The target is a thioredoxin domain-containing protein from Thermodesulfobacteriota: MITEITDREFEASIKGGLVIALFYKDKCPYCNAMKKILTKFAGMPAAQGKQIKYFQLNRESCPETVKELGVSRIPSLFIFRDNEKIAEKTGDVTYRQLEKMVS

The starting binder is a nanobody, numbered sequentially: QVQLQESGGGLVQAGGSLRLSCAASGTTASIVMTGWYRQAPGKEREFVAAIILTGVTDYADSVKGRFTISRDNAKNTVYLQMNSLKPEDTAVYYCAVALSDSPDLSEFPYWGQGTQVTVSS

Predicted starting complex, target first:
């Protein structure tokens, strides 16, 4: 349930509510593992009650957003609440860390 | 400097099994991802499987259900259990790692020398 978006959709996508955005690239096993972590997290009680929107952005297709956010390492997670970045995490993340970042 | 040693390759008949090992040494940095890749003669190197520090795995479609990647933290070793082997699995298998201080986690900076797996029909 992670939706692919690009530079065109990014500003509208983070405009309201709670958003997790994953920056990834193709042929990236770490990125694939991160997608699995987010998919499982989305089904957990901590996530279910928060109406979180899940997006993914390909670094190579989103140069404007990558530059604006300063995305330097892949994979990276960025978390927004009502258009404001409230957290970011590069690399591996635990479910406990995800719970804290969205709480 | 991290060093990787693959072992467990060899010749096996189709339908058989092998377990490859990748032992890491020479670093105090945390290994955050270990992967297996393979390269058959005349082909590009291709992804096989990976495991990240939290234990989450990824597999190429061609090996799902037949290969299992696992980690023994006490031995600092990652295994690839290869079951139901096919002639198409014949290749040199390489392990690779990324460390916690790697500048980009989307790629593997450190590679082993490889171990040959040959599956006869």
């Amino acid at each position: 349930m992670i939706t692919e978006i690009t530079d065109r959709e990014f500003e509208a996508s983070i405009k309201g509510g709670l958003v997790i955005a994953l920056f990834y690239k193709d042929k990236c096993p770490y990125c694939n593992a991160m997608k699995k972590i987010l998919t499982k997290f989305a089904g957990m009680p901590a996530a279910q009650g928060k109406q979180i929107k899940y997006f993914q952005l390909n670094r190579e297709s989103c140069p404007e957003t990558v530059k604006e956010l300063g995305v330097s390492r892949i994979p990276s997670l960025f978390i927004f609440r009502d258009n404001e970045k409230i957290a970011e995490k590069t690399g591996d993340v635990t479910y406990r860390q995800l719970e804290k970042m969205v709480s | 400097q991290v060093q990787l040693q693959e072992s467990g390759g060899g010749l096996v008949q189709a339908g058989g099994s092998l377990r490859l090992s990748c032992a890491a040494s020479g670093t105090t940095a945390s290994i955050v991802m270990t992967g297996w890749y393979r390269q058959a003669p005349g082909k590009e190197r291709e992804f096989v499987a990976a495991i990240i520090l939290t234990g989450v795995t990824d597999y190429a479609d061609s090996v799902k259900g037949r290969f299992t990647i696992s980690r023994d933290n006490a031995k600092n070793t990652v295994y690839l259990q290869m079951n139901s082997l096919k002639p198409e699995d014949t290749a040199v298998y390489y392990c690779a790692v990324a460390l916690s201080d790697s500048p980009d986690l989307s790629e593997f900076p450190y590679w082993g020398q490889g171990t040959q797996v040959t599956v006869s029909s």

All complexes here are computer models, so every binding outcome is a prediction rather than a measurement.

Problem: How does the binder respond to Val32→Gly/Ile52→Ala/Asp58→Asn/Glu107→Leu, spread across its three CDR loops?

Solution: Predicted binding is reduced. Position 52 stops packing against target Tyr30 and Ala33, positions 58 and 107 lose their salt bridges to target Lys36 and Lys25, and the binder shifts. No single mutation can be blamed.

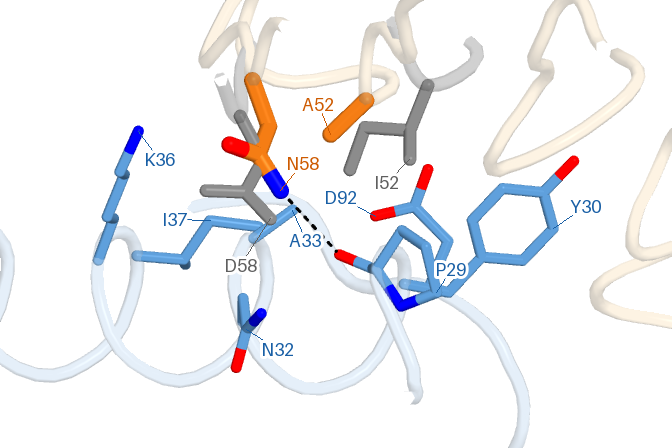
Asp58→Asn/Ile52→Ala is shown with old side chains gray, new ones orange and target residues, including Tyr30 and Lys36, blue. Dashes in these pictures mark polar contacts in a single prediction; the description keeps to bonds found in a majority of the models.

Problem: What does Asp58→Gly in CDR2 do alone?

Solution: It ranks worse. Aspartate hydrogen-bonds to target Asn32 and pairs with target Lys36, whereas glycine only grazes that lysine. A side chain that engages this helix appears useful.

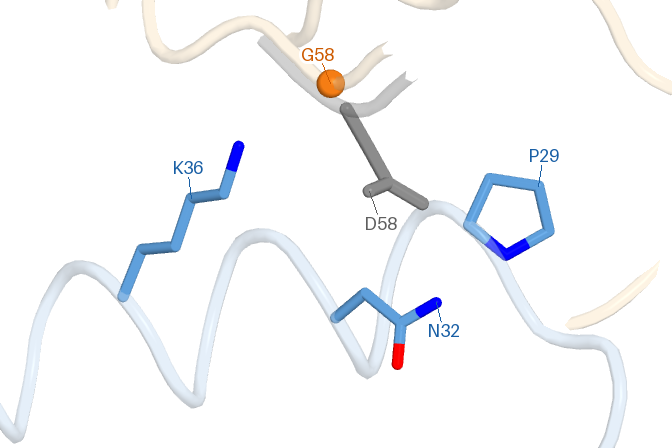
Asp58→Gly appears with target Pro29, Asn32 and Lys36.

Problem: How does Met33→Tyr in CDR1 fare?

Solution: Predicted binding is reduced. Tyrosine keeps methionine's packing against target Pro29 and Tyr30 and adds a hydrogen bond to the latter's backbone, so the contacts do not explain the decline.

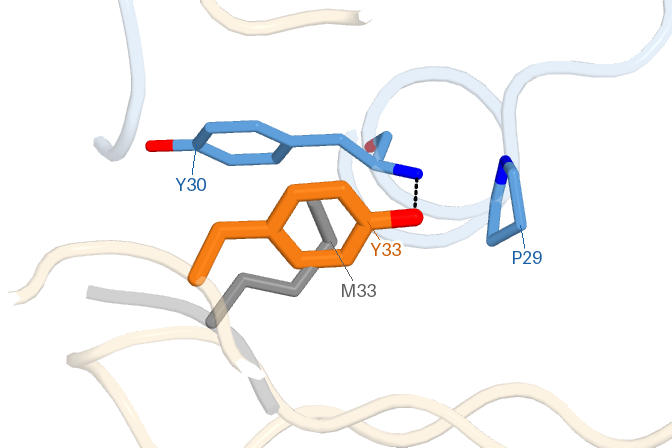
Met33→Tyr is drawn beside target Pro29 and Tyr30.

Problem: What follows from Ile52→Asp/Ser102→Arg/Leu105→Ser/Ser106→Thr in CDR2 and CDR3?

Solution: The design ranks far worse and cannot be placed reliably on the target. Binder Ile52 and Leu105 both lie against target Tyr30 beforehand, so making them polar may strip cover from that ring.

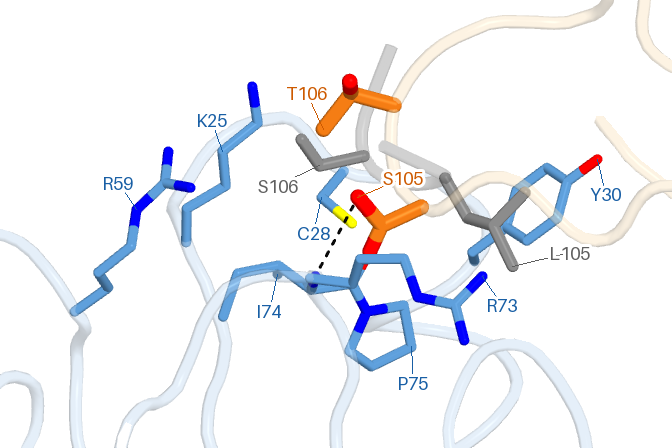
Leu105→Ser/Ser106→Thr appears with target Cys28, Tyr30, Arg73 and Ile74.

Problem: Where does Met33→Leu/Asp58→Leu/Pro103→Glu/Asp104→Val, involving all three loops, rank?

Solution: About level with the start, which remains the incumbent. Binder Leu58 trades polar bonds for packing against target Pro29, Asn32 and Ala33. That may offset losses such as binder Asp104's salt bridge to target Arg59.

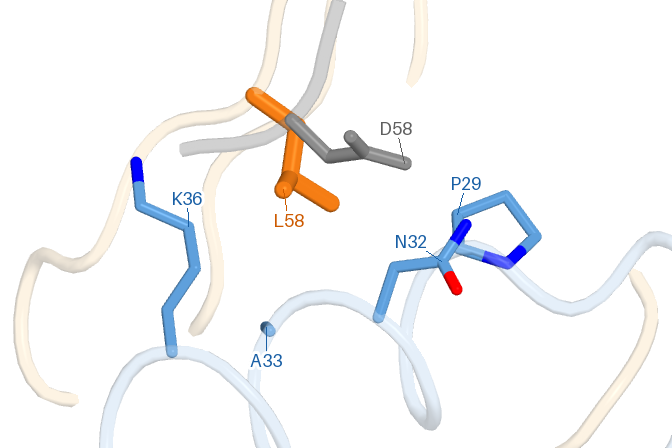
Asp58→Leu is shown among target Pro29, Asn32, Ala33 and Lys36.

Problem: What is the effect of Ala50→Leu/Ile52→Gln/Asp58→Phe/Ser100→Thr, mostly in CDR2?

Solution: Predicted binding is sharply reduced, leaving no trustworthy complex. Binder Ala50 and Asp58 rest against target Pro29 and Asn32 respectively, so enlarging both could crowd the helix, while position 52 becomes more polar.

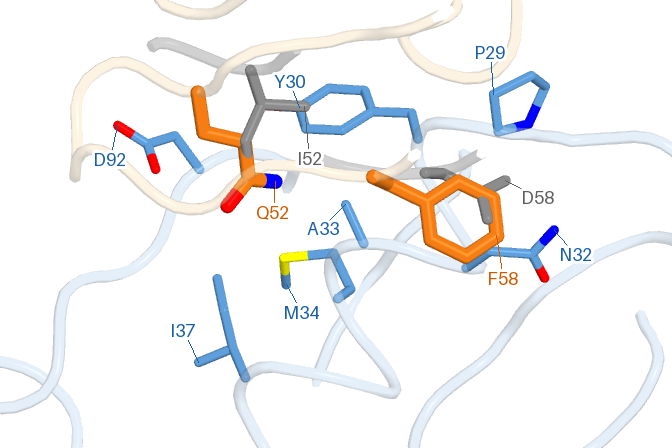
Ile52→Gln/Asp58→Phe appears with target Pro29, Tyr30, Asn32 and Ala33.

Problem: What happens when Thr54→Ser removes a methyl group from CDR2?

Solution: Predicted binding is improved, and this becomes the incumbent. Serine keeps both hydrogen bonds to target Asp92 but no longer packs against it, while binder Ser106 gains a hydrogen bond to target Lys25. The methyl seems dispensable here, though the local contacts do not explain the gain.

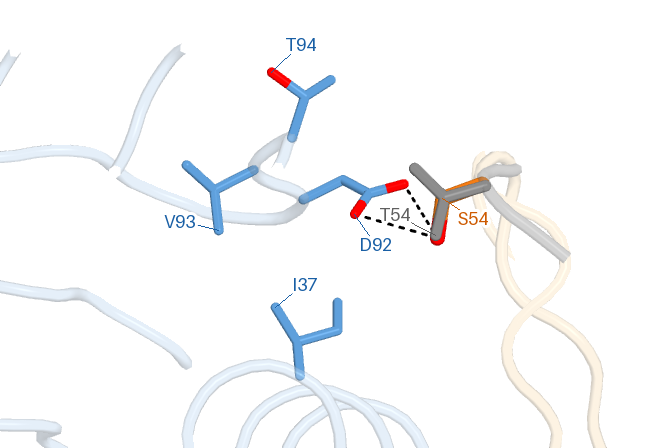
Thr54→Ser is drawn with target Asp92, Val93 and Thr94.

Problem: How does Ile52→Gln/Val56→Pro/Leu105→Ile/Ser106→Tyr in CDR2 and CDR3 compare?

Solution: It ranks far worse, with no dependable binding geometry. In the incumbent, Ser106 nestles among target Lys25, Cys28 and Ile74, where tyrosine may not fit. Proline could also distort CDR2, and Ile52 is again lost.

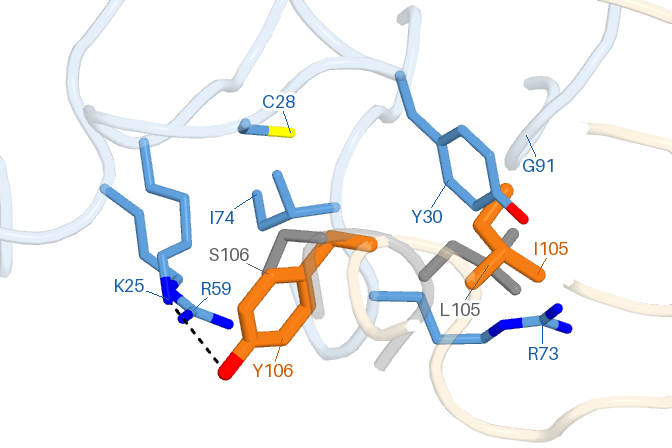
Leu105→Ile/Ser106→Tyr appears with target Lys25, Cys28, Tyr30 and Ile74.

Problem: What comes of Val56→Ser/Pro103→Glu/Leu105→Asp/Pro109→Lys in the same two loops?

Solution: The design ranks better, and all four mutations carry forward. Binder Ser56 adds a hydrogen bond to the backbone of target Ala33 while still packing against target Ala33 and Ile37. Binder Asp105 gives up a backbone bond to target Ile74 but forms a salt bridge with target Arg73. Either polar gain may help, whereas positions 103 and 109 make little or no contact. Binder Asp58 loses its salt bridge.

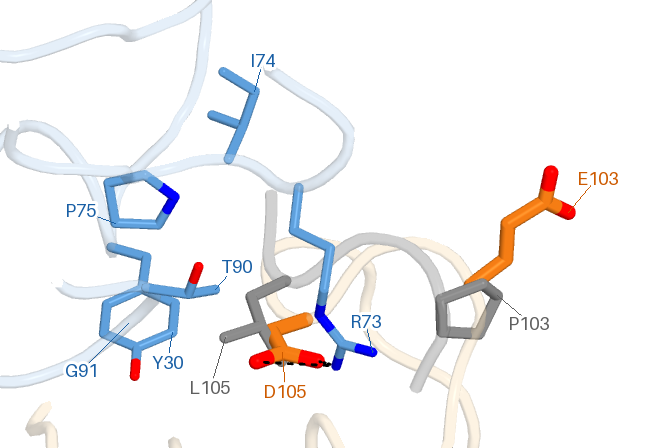
Pro103→Glu/Leu105→Asp is shown with target Tyr30, Arg73 and Ile74.

Problem: How does Thr57→Asp/Asp58→Asn/Phe108→Met, which moves a CDR2 charge and alters CDR3, perform?

Solution: Predicted binding is greatly reduced. Binder Asp57 gains a salt bridge to target Lys36, but position 58 switches its hydrogen bond from target Asn32 to the backbone of target Pro29, and position 108 loses its light touch on that proline. These modest changes hardly explain so large a drop.

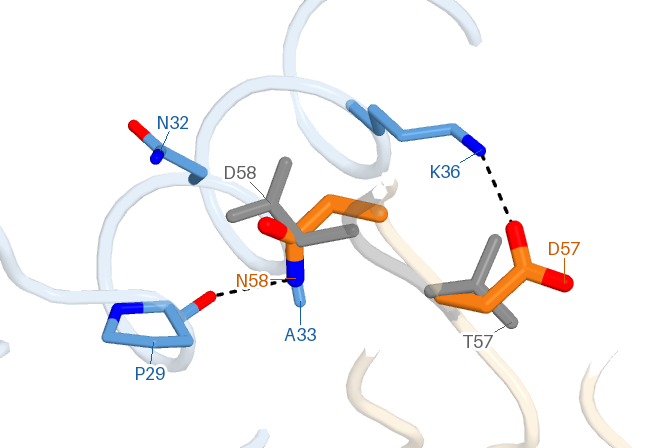
Thr57→Asp/Asp58→Asn appears with target Pro29, Asn32 and Lys36.

Problem: What does adding a hydroxyl through Ala50→Ser in CDR2 do?

Solution: This step ranks far worse. Either residue only brushes target Pro29, yet binder Asp58 stops packing on that proline and binder Glu107 loses its salt bridge to target Lys25. Perhaps the hydroxyl is poorly accommodated beside the nonpolar ring.

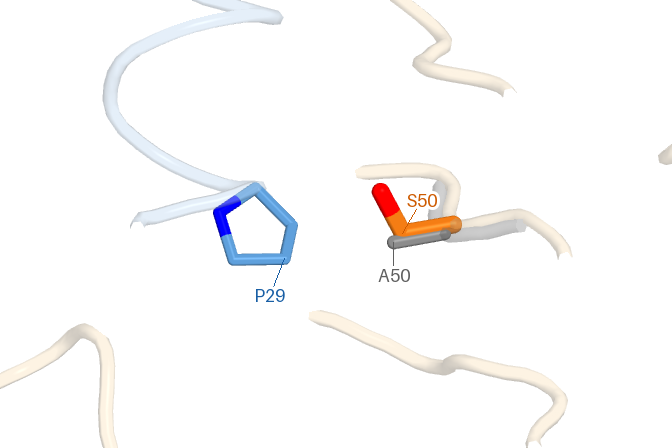
Ala50→Ser is drawn beside target Pro29.

Problem: Does Thr57→Ser in CDR2 alter the ranking?

Solution: Predicted binding is essentially unchanged, and the incumbent keeps Thr57. The side-chain hydrogen bond to target Lys36 disappears while the backbone one persists, suggesting that the former contributes little.

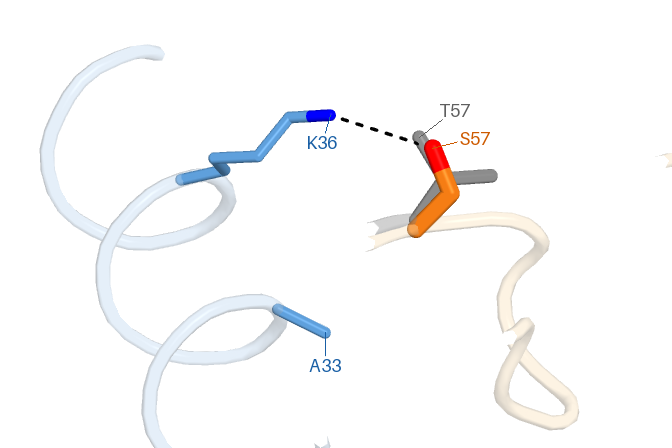
Thr57→Ser appears with target Ala33 and Lys36.

Problem: What results from Leu53→Gly/Ser54→Pro/Asp105→Tyr in CDR2 and CDR3?

Solution: It ranks far worse, and its placement is uncertain. Positions 53 and 54 of the incumbent hydrogen-bond to target Asp92. Proline has neither a backbone NH nor a hydroxyl and plausibly breaks that anchor, while tyrosine cannot keep the salt bridge to target Arg73.

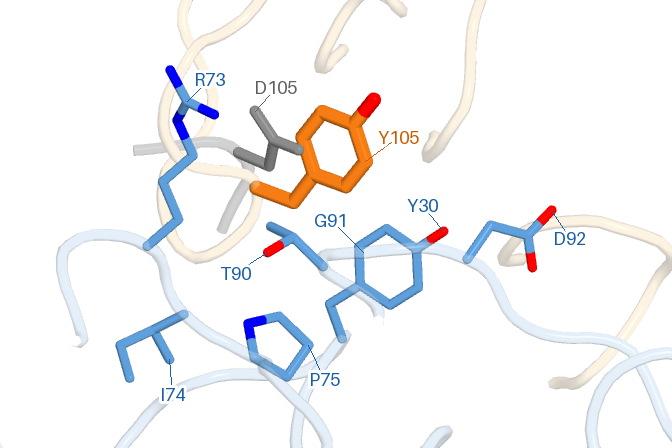
Asp105→Tyr is shown with target Tyr30, Arg73 and Ile74.

Problem: Where does Val32→Ile/Ser56→Thr/Glu103→Pro/Asp105→Leu, spanning all three loops, land?

Solution: Predicted binding is reduced. Binder Leu105 regains packing and its backbone bond to target Ile74, but the salt bridge to target Arg73 goes. So does position 56's hydrogen bond to target Ala33, and these losses may outweigh the gains.

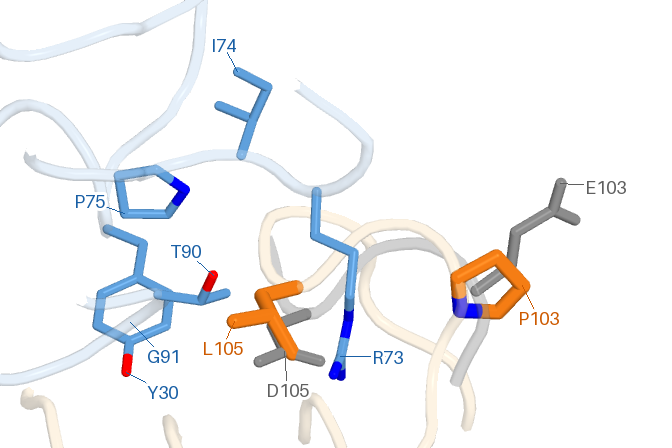
Glu103→Pro/Asp105→Leu appears with target Tyr30, Arg73, Ile74 and Thr90.

Problem: How does Leu53→Lys/Ser54→Thr/Asp105→Ile in CDR2 and CDR3 fare?

Solution: It ranks better and becomes the incumbent. Binder Lys53 preserves the backbone bond to target Asp92, and its charge may suit that acidic neighbor. Binder Thr54 keeps both hydrogen bonds and adds packing against target Asp92 and Thr94. Binder Ile105 stays on target Tyr30 without the salt bridge, which thus seems optional. No mutation earns sole credit, particularly as serine earlier outranks threonine at 54.

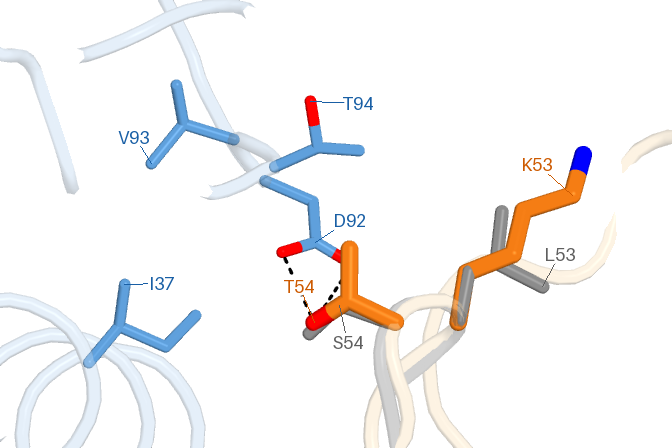
Leu53→Lys/Ser54→Thr is drawn with target Asp92, Val93 and Thr94.

Problem: What does Ser56→Thr/Ser100→Glu/Asp101→Leu/Glu107→Arg, largely in CDR3, bring?

Solution: Predicted binding is reduced. Arginine at 107 cannot replace glutamate's pairing with the positive target Lys25, and threonine at 56 again lacks the hydrogen bond to target Ala33. Either could be responsible. Position 100 retains its backbone bond to target Arg73.

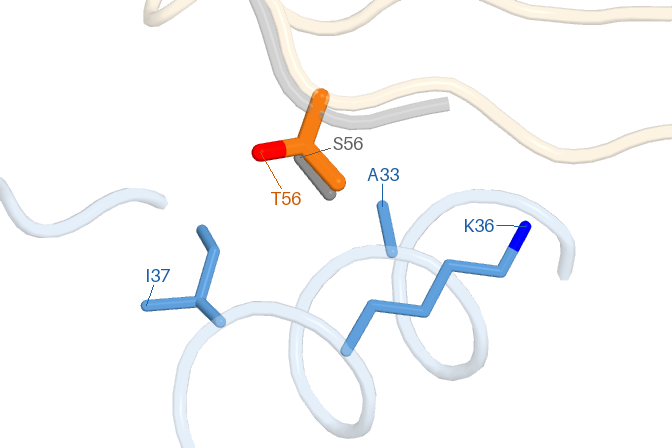
Ser56→Thr appears with target Ala33, Lys36 and Ile37.

Problem: What if Asp101→Glu lengthens a CDR3 side chain?

Solution: The ranking is about the same, so the incumbent stays. Both acids merely skim target Arg73, consistent with a peripheral position.

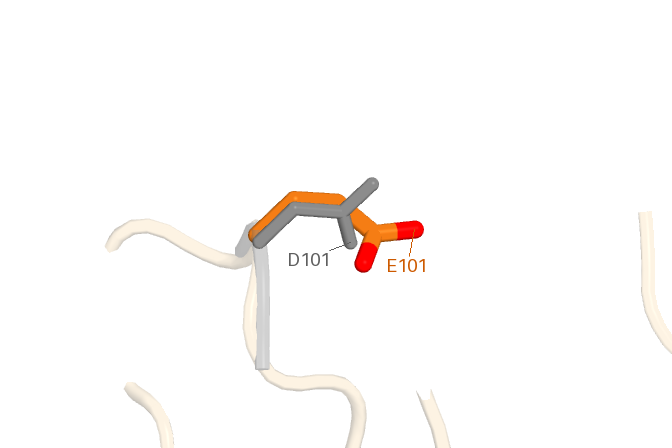
Asp101→Glu is shown with no target residue near enough to draw.

Problem: How does Thr54→Ser/Ser56→Val/Ile105→Leu in CDR2 and CDR3 compare with the incumbent?

Solution: This step ranks worse. Binder Leu105 adds packing against target Arg73 and Thr90, but position 54 loses its packing, position 56 its hydrogen bond to target Ala33, and binder Lys53 its backbone bond to target Asp92. A looser CDR2 fit is a plausible cause.

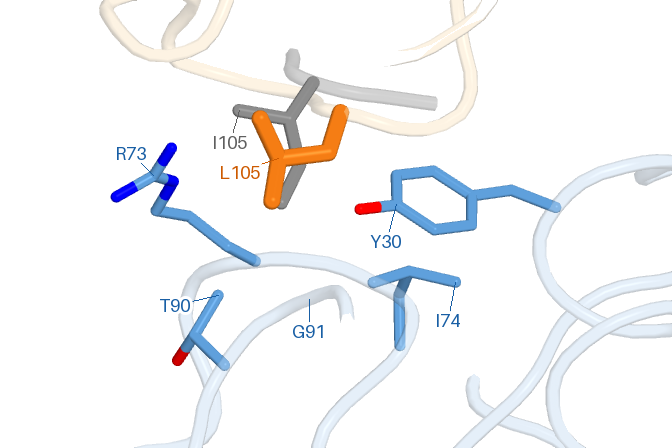
Ile105→Leu appears with target Tyr30, Arg73 and Thr90.

Problem: What does Ser56→Asn in CDR2 do by itself?

Solution: Predicted binding is reduced. Asparagine still touches target Ile37 but loses both packing and hydrogen bonding with target Ala33. Polarity alone seems insufficient, and serine's small size probably lets its hydroxyl reach the helix backbone.

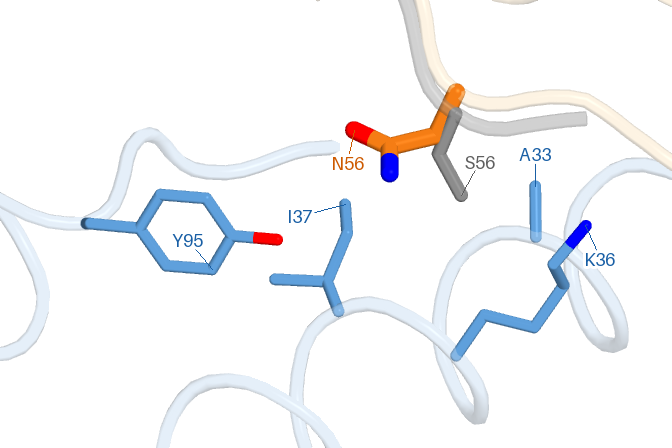
Ser56→Asn is drawn with target Ala33, Lys36 and Ile37.

The best design overall ranks far better than the start and has a confidently modeled interface. It carries Leu53→Lys/Val56→Ser/Pro103→Glu/Leu105→Ile/Pro109→Lys: QVQLQESGGGLVQAGGSLRLSCAASGTTASIVMTGWYRQAPGKEREFVAAIIKTGSTDYADSVKGRFTISRDNAKNTVYLQMNSLKPEDTAVYYCAVALSDSEDISEFKYWGQGTQVTVSS

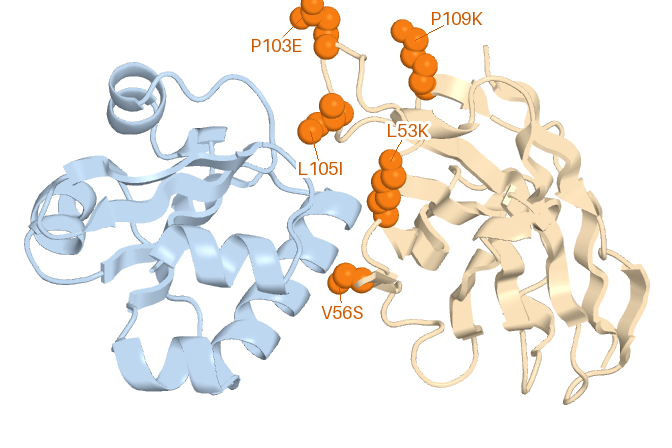
The final complex shows the target in pale blue and the binder in pale orange, with side chains that differ from the start as orange spheres.

The predictions favor a binder that covers target Pro29 and Tyr30 with hydrophobic side chains, here Val32, Met33, framework Phe47, Ile52 and Ile105, with a small alanine at 50. Position 105 also accepts aspartate. Every design replacing Ile52 ranks worse, although that change is never isolated.

Around this patch, they favor well-placed polar groups. Binder Ser56 bonds to the backbone of target Ala33, threonine or serine at 57 meets target Lys36, and binder Asp58 engages target Asn32. The backbone at 53 and 54, with a small hydroxyl side chain at 54, holds target Asp92. In CDR3, Asp104, Ser106 and Glu107 surround target Lys25, while the backbone at 100 and 102 bonds to target Arg73.

Single mutations argue against tyrosine at 33, serine at 50, asparagine at 56 and glycine at 58. With less certainty, combined mutations argue against proline at 54 or 56, a bulky residue at 106 and loss of the negative charge at 107.